# Shaping a minibinder for molybdopterin adenylyltransferase

The target is a bacterial molybdopterin adenylyltransferase, an enzyme of molybdenum cofactor synthesis. The site spans a largely acidic helix face, a neighbouring strand and nearby loops. The binder has 78 residues in four helices.

Target sequence: MINIKIGVVVASDRASAGLYADESGKAIEQVLSEYLLNPLEFVYRLLPDEQDLLEQTLIELSDRASCALIVTTGGTGPALRDVTPEATEAICSKMLPGFGELMRATSLKYVPTAILSRQSAGIRGSSLILNLPGKPKSIRECLEAVFPAIPYCIDLIGGPFLEANTQNIQVFRPKK

Starting binder: SLEDFYSPEERASIERMAERRGVSPEEAYYYLYLFLRIQYYRSGGRDEELRAALEEFADLMPRFGTPEPAEAFRRLLQ

The predicted pose of the binder on its target:
Amino acid sequence: MINIKIGVVVASDRASAGLYADESGKAIEQVLSEYLLNPLEFVYRLLPDEQDLLEQTLIELSDRASCALIVTTGGTGPALRDVTPEATEAICSKMLPGFGELMRATSLKYVPTAILSRQSAGIRGSSLILNLPGKPKSIRECLEAVFPAIPYCIDLIGGPFLEANTQNIQVFRPKK
Amino acid sequence: SLEDFYSPEERASIERMAERRGVSPEEAYYYLYLFLRIQYYRSGGRDEELRAALEEFADLMPRFGTPEPAEAFRRLLQ
């Protein structure tokens, strides 16, 4: 049985060094498991905030592991070591600015500092790469906002058919 | 060998990184392979192997990043 592969990338100096357990990557897996009826295989990576490592990890997950969706958390702010958007842009053929715009608009309803977030999304081959903020609470909020567009995006780039659990999330595909 | 673990496209990307950093391709392959082993040890709950691998990784980080970020990472391990 072929599972849908989803990359989960946690960029955190502290978590990668073992100072605390990763909560945001687990939140990504939990929310996507609630949203999708497909059998899922999560491919998890936990790394320090280093741009070369992020680029190589995203390439591996897209090109070798063939992940349909790659979701990152962390490294999206304005600090010196926040480089996740730069790593994403460096390896994607297209950027999709509407994802970041909607996620920031959603987060601004809760906290004014969401204006500082540099979340983005891009396409590499048949993979959609989506950057989320590092805080676990923000994971569900952001995914809820943008997930309705994700399955059709993946259809358009030649990925597998993602079947949404409509009890938990609504998605949009143009009708035939 | 370690390069056989990677696809031709991955090898080309890793070798470009090695050139940018002034390290040999062999050093770059080992660094990224050590990173993947860290993921394996973490998922398997192999705490002694994980700590040893993280300390070796911290020793290599200055070759693949700026010295200040690598030094900060080492402090987190202590």

All structures and binding changes here come from computation, and none has been checked by experiment. Each mutant is compared with the reference, the best design so far. Changes always refer to binder residues.

## 1. F73->I

What happens when helix 4 trades a ring for a branched side chain? Predicted binding stays about level, so the reference stands. F73 rests against target S16, A17 and P48, whereas isoleucine reaches only A17. New packing elsewhere, including binder L36 against target E60, may compensate.

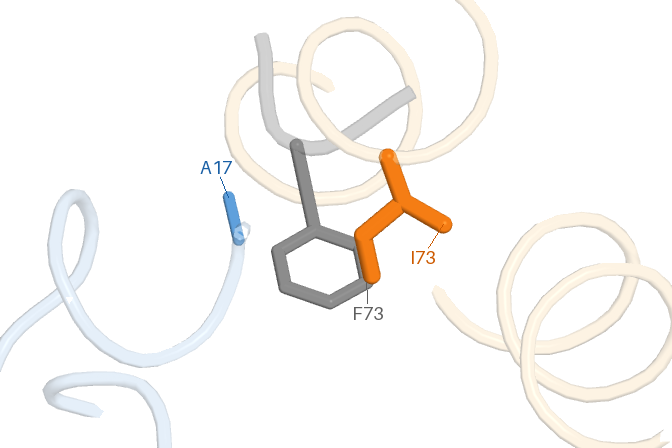
F73->I beside target A17, with the old side chain gray, the new one orange and target residues blue. These views use one predicted model apiece and draw its polar contacts as dashes; a bond that most other predictions lack is treated as absent in the text.

## 2. P69->D

How does aspartate fare in place of this helix 4 proline? It is predicted to diminish binding and is dropped. P69 packs against target R81. Aspartate could in principle pair with that arginine, but the mutant has no reliable pose, leaving the cause uncertain.

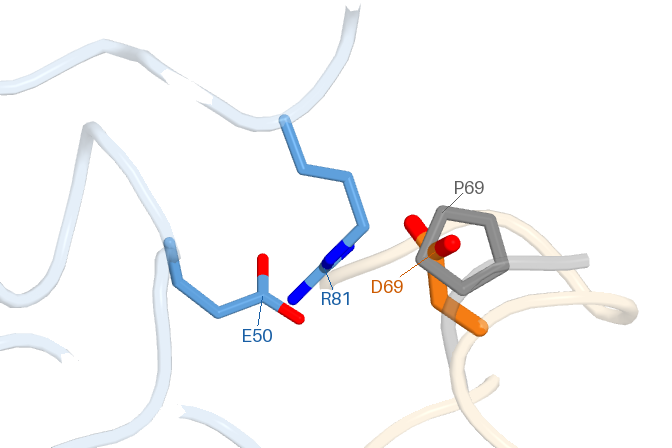
P69->D with target E50 and R81.

## 3. R20->M

What does methionine do at this helix 1 position? It is predicted to diminish binding sharply, so R20 stays. The arginine forms a salt bridge with target D52, which neutral methionine cannot replace. That loss is a likely cause, though the mutant cannot be placed with confidence.

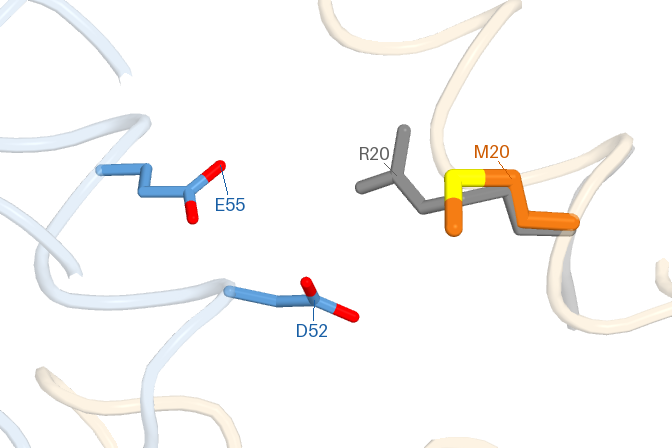
R20->M with target D52 and E55.

## 4. R21->W/P69->L

What follows from hydrophobic changes in helices 1 and 4? The pair is predicted to diminish binding greatly and is discarded. Tryptophan cannot keep the salt bridge from R21 to target D52, and leucine replaces the proline lying against target R81. No trustworthy pose emerges, and neither change can be singled out.

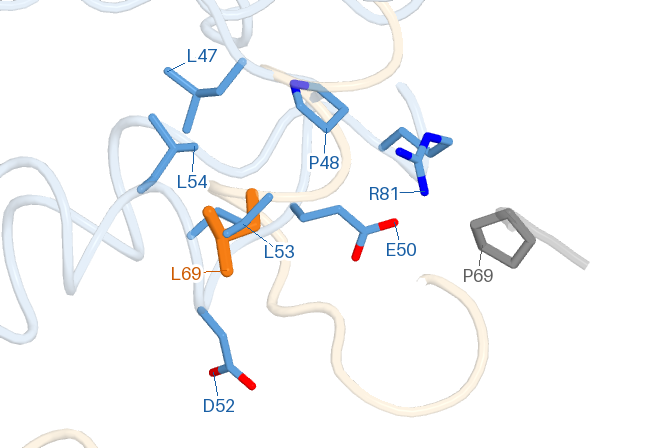
The P69->L change, with target residues including P48, E50 and R81.

## 5. E10->R/L54->F

How does a charge reversal in helix 1 combine with a ring in helix 3? This mutant is predicted to diminish binding, and the reference holds. E10 forms a salt bridge with target R64, which an arginine would probably repel. L54 only grazes target S16 and A17. The new pose is uncertain, and either change could contribute.

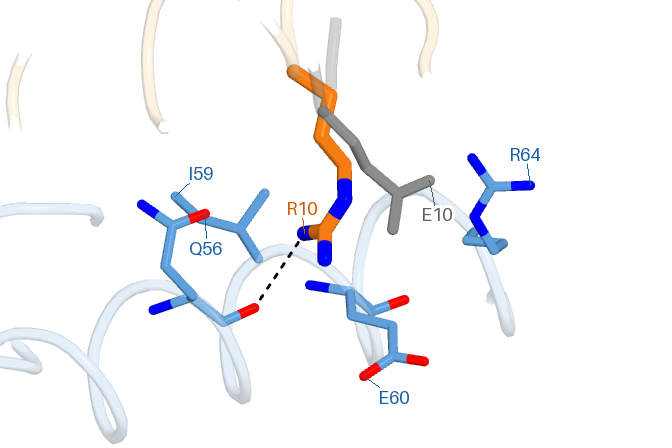
The E10->R change, with target Q56, I59, E60 and R64.

## 6. R20->Y

And what about tyrosine at position 20? It is predicted to diminish binding severely and is rejected. Again no dependable pose is found. Methionine and tyrosine differ in shape but both lack charge, suggesting that target D52 needs a positive partner here.

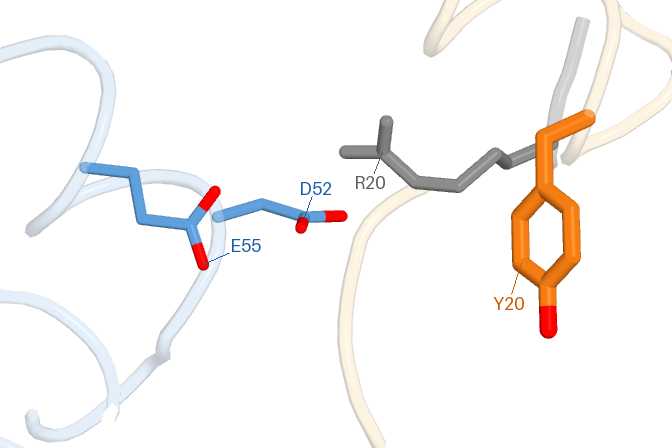
R20->Y with target D52 and E55.

## 7. S13->H/L32->F

What do added rings in helices 1 and 2 bring? Together they are predicted to boost binding greatly, and this mutant becomes the reference.

S13 offers a hydrogen bond to target Q56. Histidine bonds to both E55 and Q56, and packs against them and I59. L32 touches Q56, while phenylalanine also covers target D52 and L53. Binder E10 and I14 gain contacts with Q56 too. Fuller coverage of this helix face plausibly explains the gain, though the credit cannot be divided between the changes.

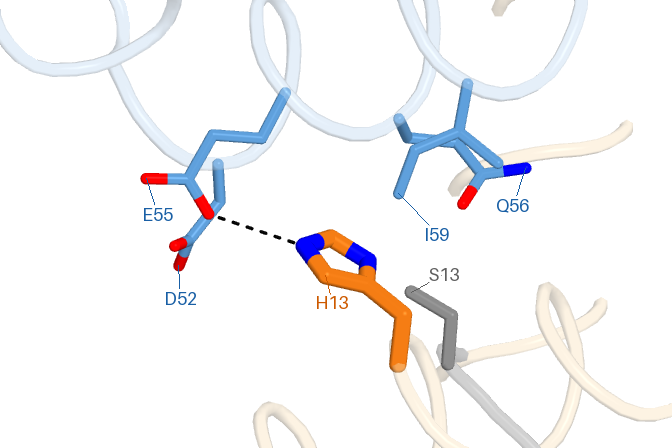
The S13->H change, with target D52, E55, Q56 and I59.

## 8. R42->K/L54->F

What if lysine replaces a helix 2 arginine while position 54 gains a ring? The combination is predicted to diminish binding markedly and is set aside. R42 hydrogen-bonds to the backbone of target S16 and L46, but lysine merely brushes L46. F54 finds no lasting contact. Lysine keeps the charge without arginine's broad array of hydrogen-bond donors, a plausible cause, although F54 may share the blame.

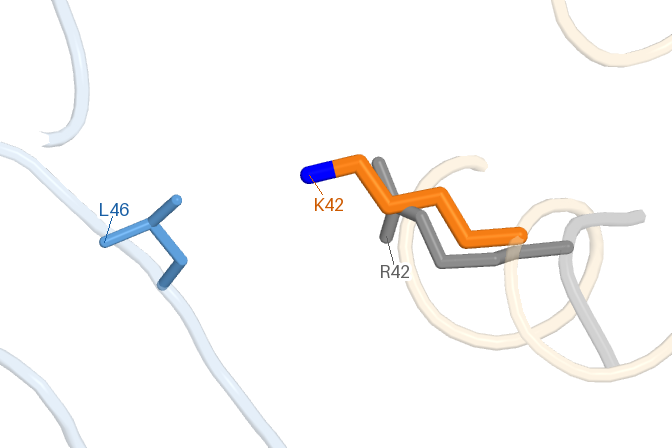
The R42->K change, with target L46.

## 9. R42->E/L76->F

How does an acid at position 42 fare alongside a larger residue in helix 4? These changes are predicted to diminish binding steeply, and neither is kept. Glutamate cannot donate the hydrogen bonds that R42 gives the target backbone. Phenylalanine might also crowd target R14 and A17, where L76 sits. Without a credible pose, both explanations remain inferences.

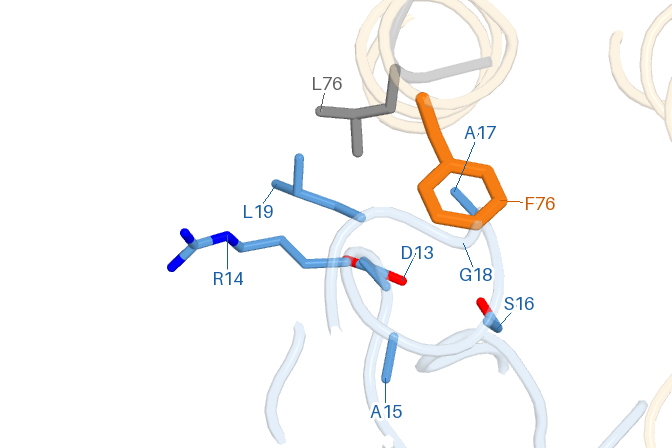
The L76->F change, with target residues D13 through L19.

## 10. L76->G

What happens when position 76 has no side chain? Glycine is predicted to boost binding and joins the reference. Leucine's packing on target R14 and A17 gives way to faint contact with A17 and L19. Binder T66 gains a hydrogen bond to target R81, but other contacts vanish, including the bond from R42 to target S16. The contacts do not readily explain the improvement.

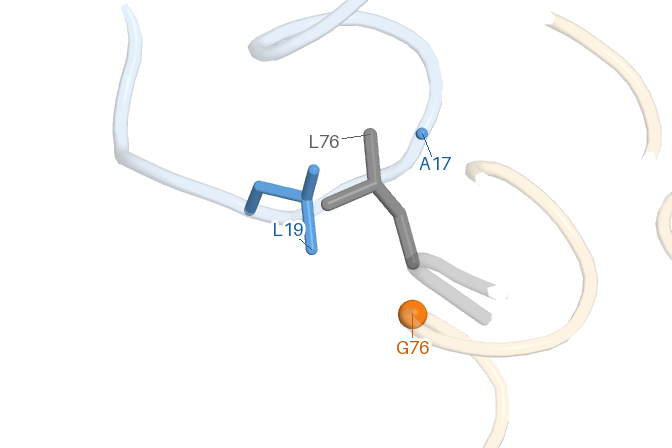
L76->G with target A17 and L19.

## 11. F35->L/L36->Q

What comes of changing these neighbours in helix 2? The mutant is predicted to diminish binding, so both changes are dropped. L35 still packs on target L47 and L53. Q36 adds a hydrogen bond to target E60, which L36 scarcely reaches, while binder T66 loses its bond to target R81. Leucine may cover the hydrophobic patch less fully than phenylalanine, but that change is not tested alone.

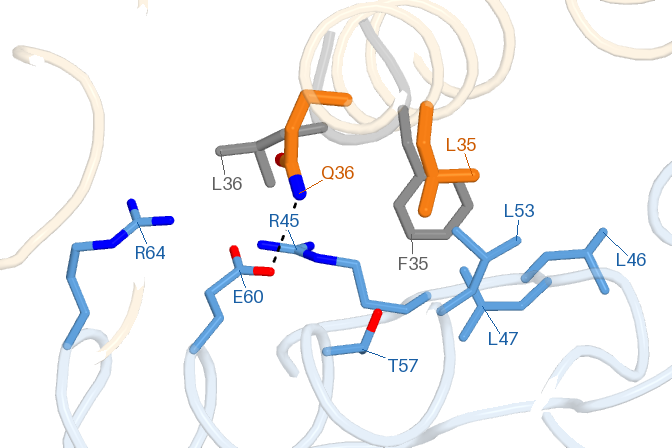
F35->L/L36->Q with target residues including L47, L53 and E60.

## 12. Y6->F

What is the effect of removing a hydroxyl from the binder's opening loop? Predicted binding hardly moves, and Y6 stays. Tyrosine only skims target Q56 and R64, and phenylalanine skims Q56, consistent with a peripheral position.

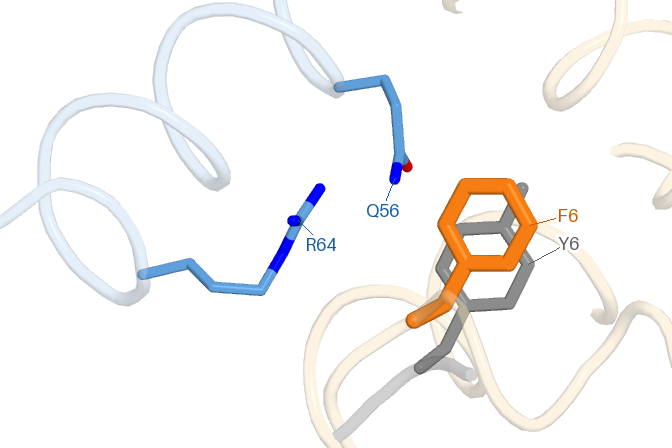
Y6->F with target Q56 and R64.

## 13. E9->A

What does trimming this helix 1 glutamate do? Binding is predicted to remain much the same, so the reference is unchanged. E9 forms a salt bridge with target R124 but lies near the like charge of target D63. Alanine removes both attraction and repulsion, which may roughly cancel.

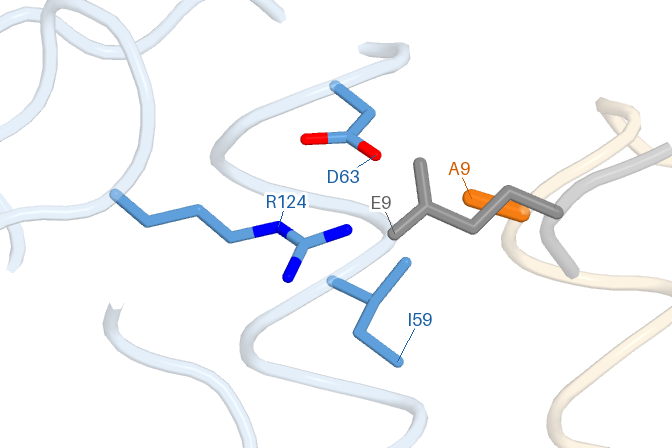
E9->A with target I59, D63 and R124.

## 14. L36->R/T66->L

How does arginine in helix 2 combine with leucine in a loop? The pair is predicted to boost binding and enters the reference. Where L36 makes only glancing contact, arginine forms a salt bridge with target E60, despite the positive target R64 nearby. L66 trades threonine's hydrogen bond to target R81 for packing on E50, and binder R21 gains a salt bridge to E50. The added charge pairs may outweigh some lost packing, but neither change is isolated.

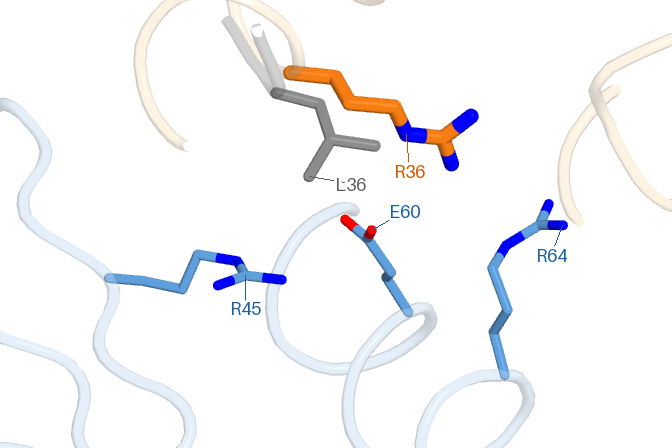
The L36->R change, with target R45, E60 and R64.

## 15. Y6->F

How does this change behave in the updated reference? Here it is predicted to diminish binding, and tyrosine is retained. Both rings remain at the fringe, but binder E10 loses its hydrogen bond to target Q56, and binder R21 its salt bridge to target E50. The cost seems indirect, and dependent on the surrounding sequence.

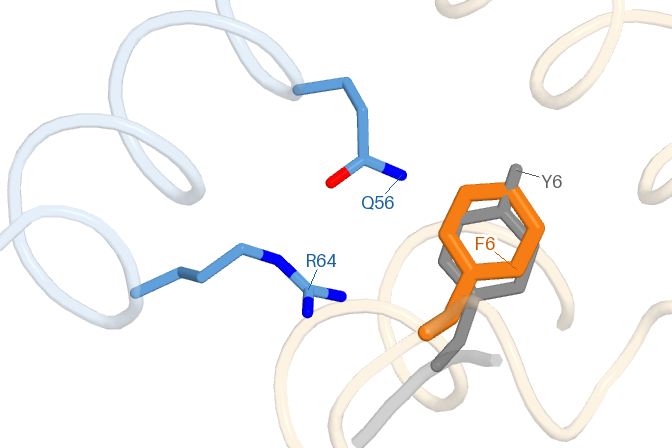
Y6->F with target Q56 and R64.

## The resulting design

The best design carries S13->H/L32->F/L36->R/T66->L/L76->G. It is predicted to bind far better than the start, with a confidently modelled interface.

Final binder: SLEDFYSPEERAHIERMAERRGVSPEEAYYYFYLFRRIQYYRSGGRDEELRAALEEFADLMPRFGLPEPAEAFRRGLQ

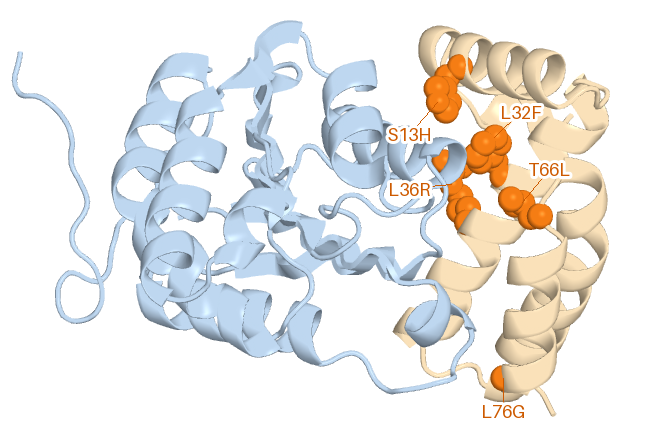
The final complex, with the target pale blue, the binder pale orange and side chains that differ from the start as orange spheres.

## What the target wants

The predictions favor positive side chains facing the target's acids: binder R20 and R21 at D52, R21 also at E50, and R36 at E60. Acidic binder E10 complements target R64, while R42 donates hydrogen bonds to the target backbone.

They also favor broad coverage of the helix face, with a polar ring, H13, over target E55, Q56 and I59, and aromatic F32 and F35 around target L53. L66, introduced with R36, packs on target E50, and glycine is preferred to leucine at binder position 76. Positions 9 and 73 each tolerate the smaller residue tried.

The clearest thing to avoid is an uncharged residue at position 20. Aspartate at 69 and, in the final design, phenylalanine at 6 are also disfavored. Replacing E10, R21, F35 or R42 looks risky, although that evidence comes only from paired changes.